Side-chain replacements in a minibinder against a halobacterial copper-binding protein

The target, a plastocyanin/azurin family protein from Halobacteria: MNHETLSRRTVVRLAGTATAAALVAGCIGDDDGGNTDPEAWEDVDEIVLEGHTSDGWTGVEPDAIADVENPTLVLFAGREYEITWENADGATHNIALWDDGGDPLERTEGMDDEGETQTLTFEATAEMVEYVCEWHVGPMQGDLEIHDE

The starting binder, 75 residues: QSLEEIIEEIIIIVAIIYKEIEEIFFEEIREIMEALHNTDDEEEKEYLKERYEEVKEEYLEVRRFFRRLLKELAQ

Binder helix 1 ran from the target's nonpolar helical segment (V11 to C27) to its loop at E134 to P139. Helix 2 lay against that loop and target W98, G102, E130, Q141 and I28. All structures and effects on binding came from computation, not laboratory measurement. Each mutant was made from, and compared with, the best design so far, called the working design. Residues belong to the binder unless assigned to the target.

1. In E22->R/R30->G, the glutamate had made no steady contact, and the arginine had grazed target W135 and H136. The pair was predicted to weaken binding greatly. No reliable complex emerged. Charge reversal or glycine's low helix propensity might have contributed, but the two could not be separated.

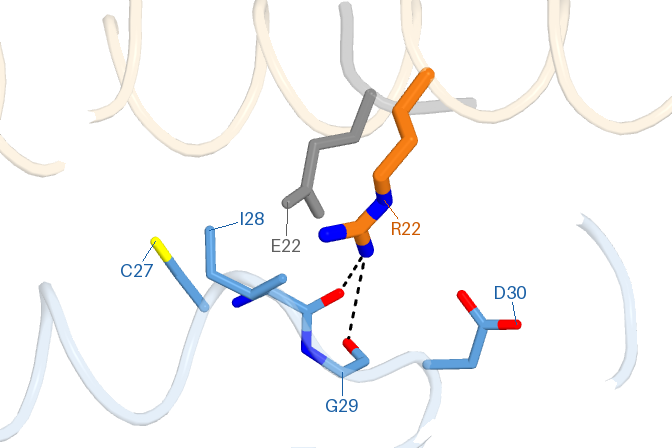
E22->R near target C27, I28, G29 and D30, with the old side chain gray, the new one orange and target residues blue. Only one of the repeated predictions is pictured each time, with dashes for its possible hydrogen bonds; some don't hold up in repeat predictions, and the text doesn't count them.

2. E20->K reversed a helix 1 charge that had no steady partner. It moved predicted binding essentially nowhere. The lysine also stayed free, which probably made its charge unimportant, although H37 gained contact with target T92.

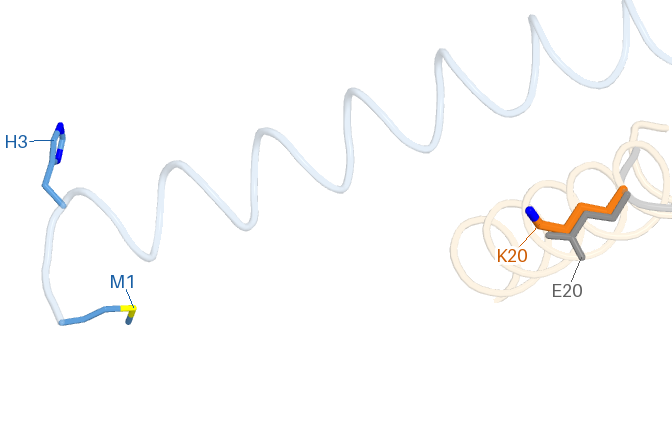
E20->K near target M1 and H3.

3. E8->V replaced a helix 1 glutamate that had brushed target A15. In the modelled complex, this mutant bound less favorably than the working design. Valine made no lasting contact; its β-branched side chain may have suited the helix poorly while burying nothing in return.

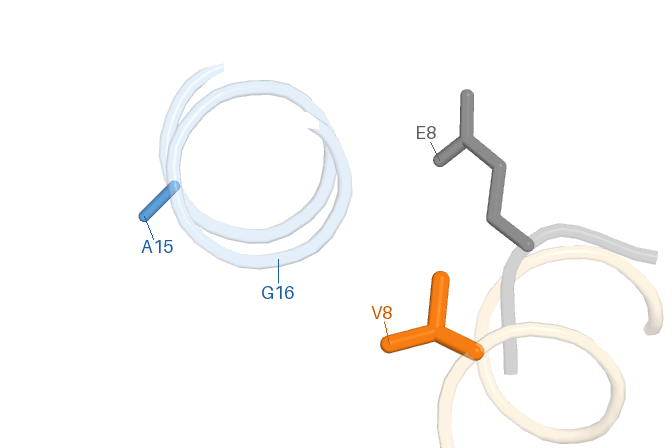
E8->V near target A15 and G16.

4. In M33->K/H37->Y/E61->R, the methionine had rested on target E134 and W135, the histidine on target W135, and the helix 2 glutamate on nothing. The combination produced tighter predicted binding and became the working design. K33 kept both partners, Y37 spanned target T92, G110 and W135, R61 remained free, and R30 settled against target H136. A broader aromatic ring and a positive charge beside an acid were plausible benefits, but no replacement was tested alone.

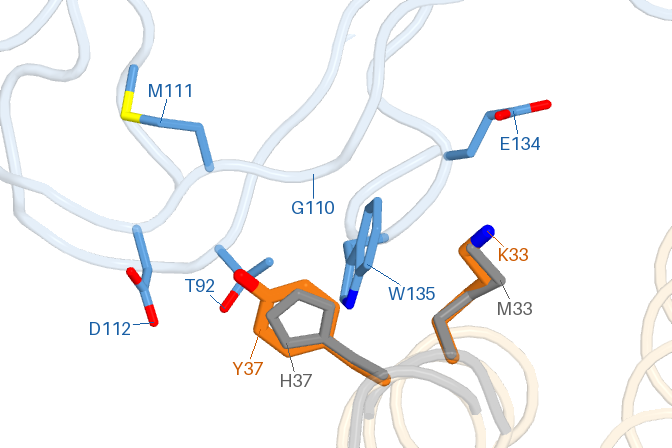
H37->Y and M33->K with target T92, G110, M111, D112, E134 and W135.

5. K19->R altered a residue lying against target C27. Predicted affinity stood about level with that of the working design. Arginine kept the contact, suggesting that either long, basic side chain could serve.

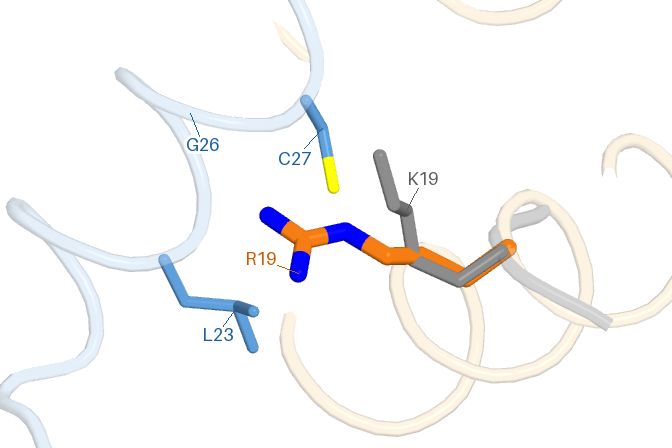
K19->R with target L23, G26 and C27.

6. In E34->W/Y52->N, the glutamate had leaned on target W135, and the tyrosine had hydrogen-bonded to the backbone of target E134. On this prediction, binding would be far weaker. The binder could not be placed with confidence. Tryptophan may have crowded the loop, or asparagine may have been too short to replace tyrosine's bond.

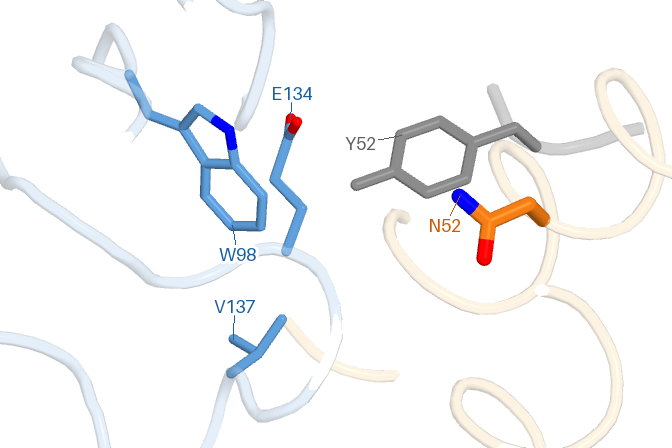
Y52->N with target W98, E134 and V137.

7. R67->E replaced an arginine that had hydrogen-bonded to the backbone of target C27 and lain against target I28. It pushed predicted binding downward. E67 found no partner, the binder shifted, and K19 left target C27, although E34 gained a hydrogen bond to target W135. The likely cause was that glutamate is shorter and cannot donate a hydrogen bond to a backbone carbonyl.

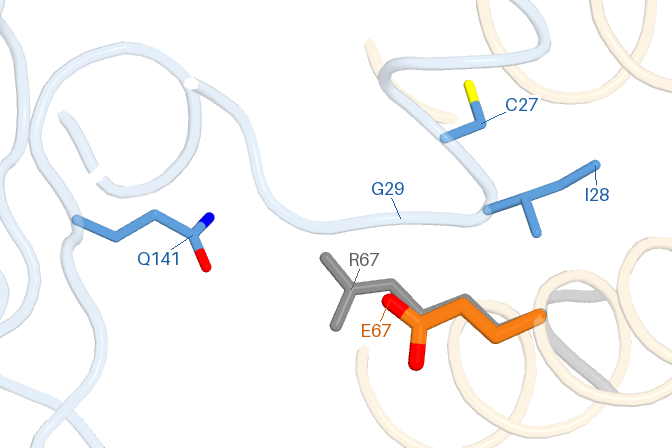
R67->E with target C27, I28, G29 and Q141.

8. In E9->A/Y18->H, the glutamate had by then only skimmed target R8 and V12, and the tyrosine had rested on target C27. The modelled mutant bound about as favorably as the working design. A9 touched nothing steadily, while H18 kept the tyrosine's partner. K19 lost target C27, but K33 gained a backbone hydrogen bond with target W135 and Y37 reached target D112, so small changes may have cancelled.

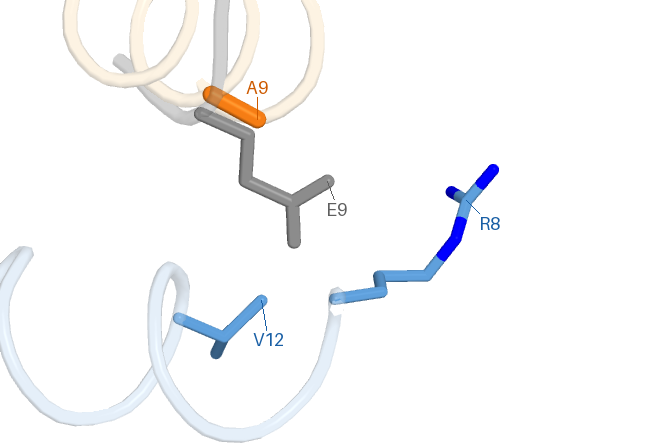
E9->A near target R8 and V12.

9. R30->K/E34->K changed helix 1 residues that had packed against target H136 and W135, respectively. The pair produced much looser predicted binding. Both lysines barely reached the loop, and Y37 lost target T92, G110 and W135. The damage thus appeared to spread along the helix, though neither lysine could be singled out.

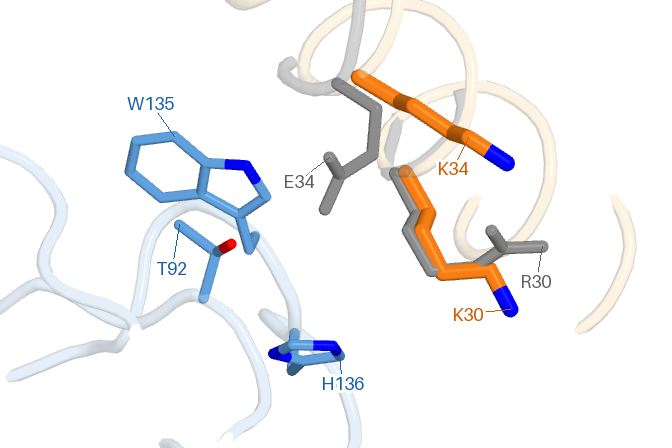
R30->K and E34->K with target T92, W135 and H136.

10. In A15->L/K19->Y/K33->E, the old residues had touched target L23, target C27, and target E134 and W135, respectively. Predicted affinity stood far below that of the working design, and no dependable pose was found. Added bulk against the target's helical segment, or repulsion between E33 and target E134, could have been responsible.

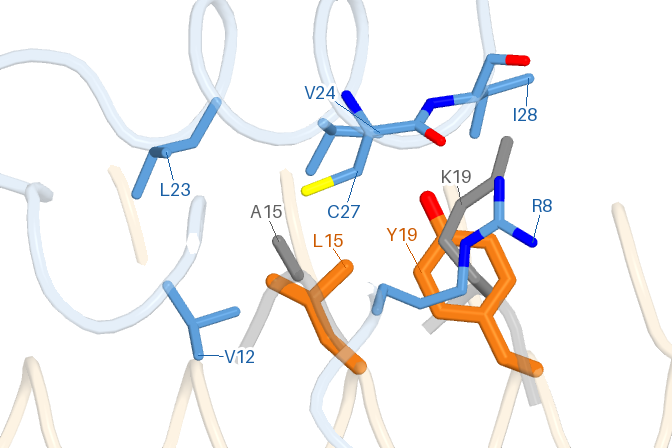
K19->Y and A15->L with target R8, V12, L23, V24, C27 and I28.

11. F26->N replaced a helix 1 ring that had lain on target G138. On this prediction, binding would be stronger, and the mutant became the working design. N26 hydrogen-bonded to the backbone of target V137 and G138 and packed against target H136 and P139. E22, R30 and E34 also gained contacts, with target G138, W135 and T92, respectively. The small amide probably satisfied exposed backbone groups that phenylalanine could only cover.

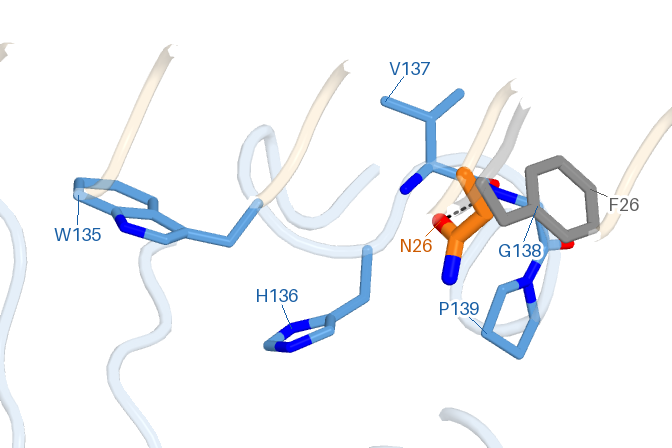
F26->N with target W135, H136, V137, G138 and P139.

12. E22->R, now alone, altered a residue resting on target G138. It left predicted binding basically unchanged. Arginine kept that contact and E9 gained target V12, while Y59 and R63 lost hydrogen bonds to target Q141 and L70 left target V24. Charge at position 22 seemed to matter little in this background.

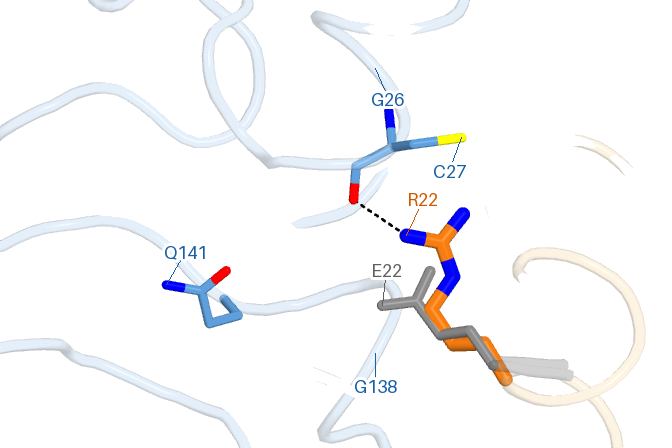
E22->R with target G26, C27, G138 and Q141.

13. A15->S added a hydroxyl to a residue packed against target L23. The modelled mutant bound less favorably than the working design. Serine touched target L23 and V24, and I11 and K19 gained contacts nearby, but R30, R67 and L70 lost target W135, I28 and V24, respectively. A polar group was probably costly on this nonpolar surface.

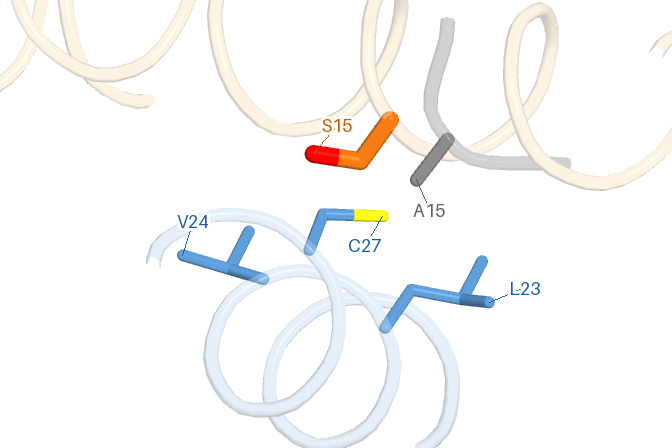
A15->S with target L23, V24 and C27.

14. In E9->K/E22->P, position 9 had lacked a steady partner, and position 22 had touched target G138. The pair produced far looser predicted binding. K9 stayed free and P22 kept the contact, but the binder moved. R64 gained a hydrogen bond to the backbone of target D100, while N26 lost target H136, and Y59 and R63 lost their bonds to target Q141. Proline, which breaks helical hydrogen bonding, was the likelier cause, though it was not isolated.

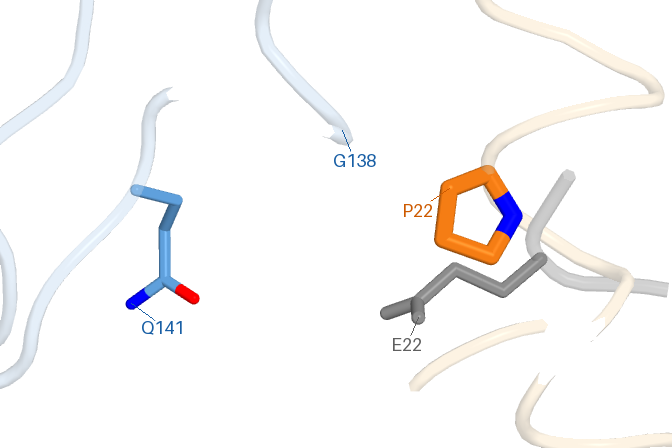
E22->P with target G138 and Q141.

15. In I11->T/L70->E, the isoleucine had grazed target A20 and V24, and the leucine had packed against target V24, C27 and I28. Predicted affinity stood roughly level with that of the working design. Yet neither new residue held a contact, the binder shifted, Y18 and K19 left target C27, and R67 left target I28. The contacts did not explain this tolerance.

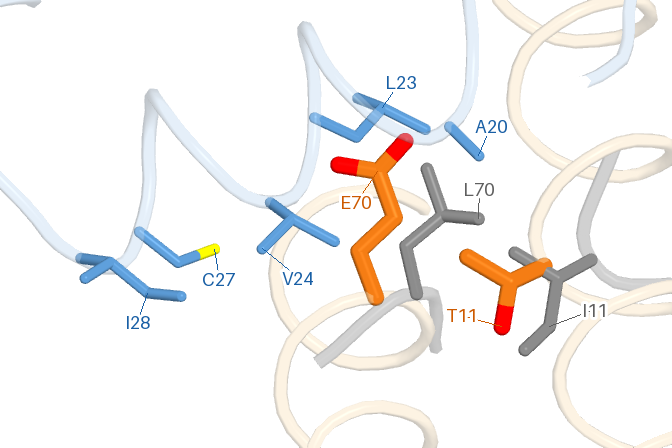
L70->E and I11->T with target A20, L23, V24, C27 and I28.

16. I12->F/K33->I/R67->H changed three interface residues. I12 had touched target A20 and L23; K33 had lain on target E134 and W135, near the like charge of target R107; R67 had touched target I28 and hydrogen-bonded to target Q141 and the C27 backbone. Binding was predicted to be far weaker, with no credible pose. Histidine's shorter reach would fit the result for R67->E, but either other replacement could have contributed.

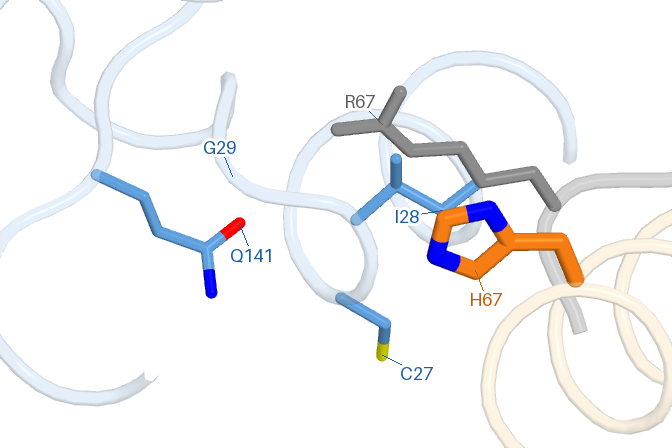
R67->H with target C27, I28, G29 and Q141.

17. In R30->G/T39->E, the arginine had packed against target W135 and H136, while the threonine, in the loop between the helices, had no steady contact. The pair pushed predicted binding upward and became the working design. G30 only brushed target W135 and E39 stayed free, so the contacts offered no explanation. Glycine 30 had also appeared in mutant 1, suggesting that its effect depended on the accompanying residues.

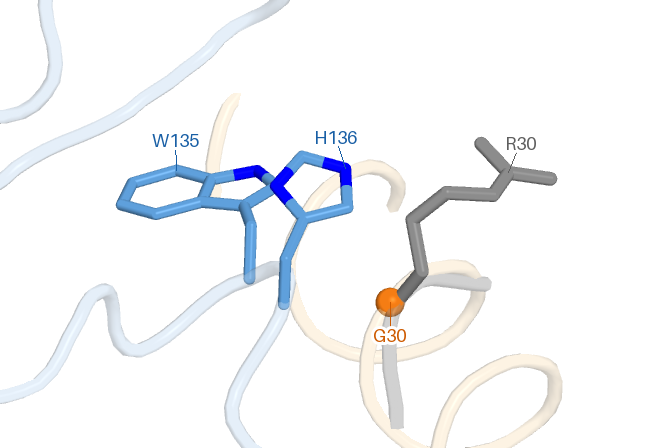
R30->G with target W135 and H136.

18. L60->F/K71->E changed helix 2 residues resting on target W98 and I28, respectively. The modelled mutant bound less favorably than the working design. Both contacts survived, F60 also reached target G102, and A74 gained target V24. Ring bulk or added negative charge against an acidic target may have outweighed these gains.

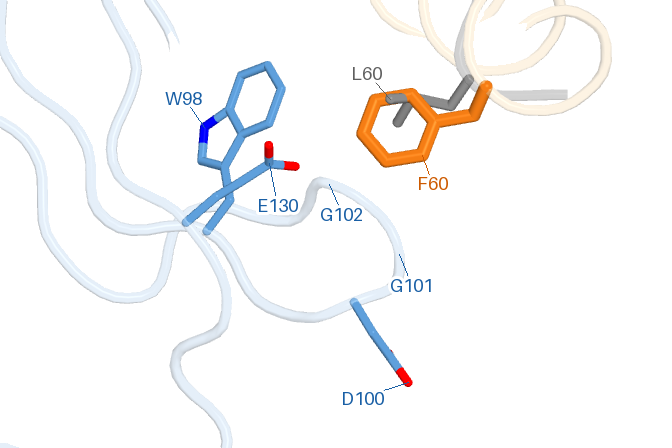
L60->F with target W98, D100, G101, G102 and E130.

The best design overall was mutant 17, carrying F26->N/R30->G/M33->K/H37->Y/T39->E/E61->R. Its modelled interface was confident, and its predicted binding was far better than that of the starting binder.

Its sequence: QSLEEIIEEIIIIVAIIYKEIEEIFNEEIGEIKEALYNEDDEEEKEYLKERYEEVKEEYLRVRRFFRRLLKELAQ

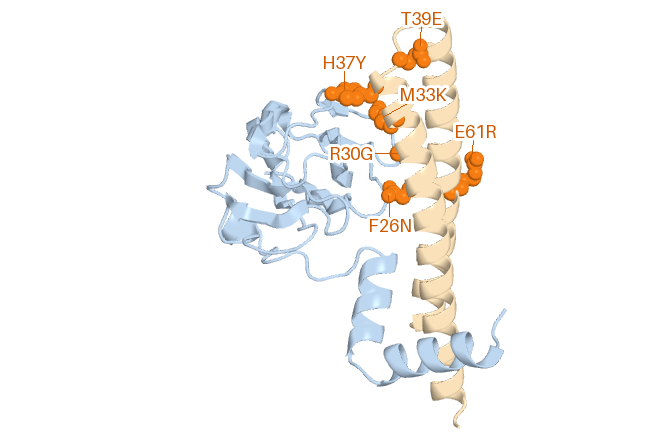
The final complex, with the target pale blue, the binder pale orange and the side chains that differ from the start as orange spheres.

Against the target's 134 to 139 loop, the predictions favored a small hydrogen-bonding amide at position 26, the only gain traced to a single replacement. Around target W135 they favored a set comprising K33, salt-bridged to target E134; E34, hydrogen-bonded to target T92 and W135; and aromatic Y37. Near the target's helical segment they favored small, nonpolar A15 and a long hydrogen-bond donor, arginine, at 67.

I12, Y52 and L60 also contributed packing or hydrogen bonds but were varied only in combinations. K56, Y59 and R63, which engaged target W98, V137, E130 and Q141, were never varied. Positions 19, 20 and 22 accepted the basic residues tried singly. The predictions disfavored valine at 8, serine at 15 and glutamate at 67 and, less certainly, proline within helix 1 or loss of the acid at 34.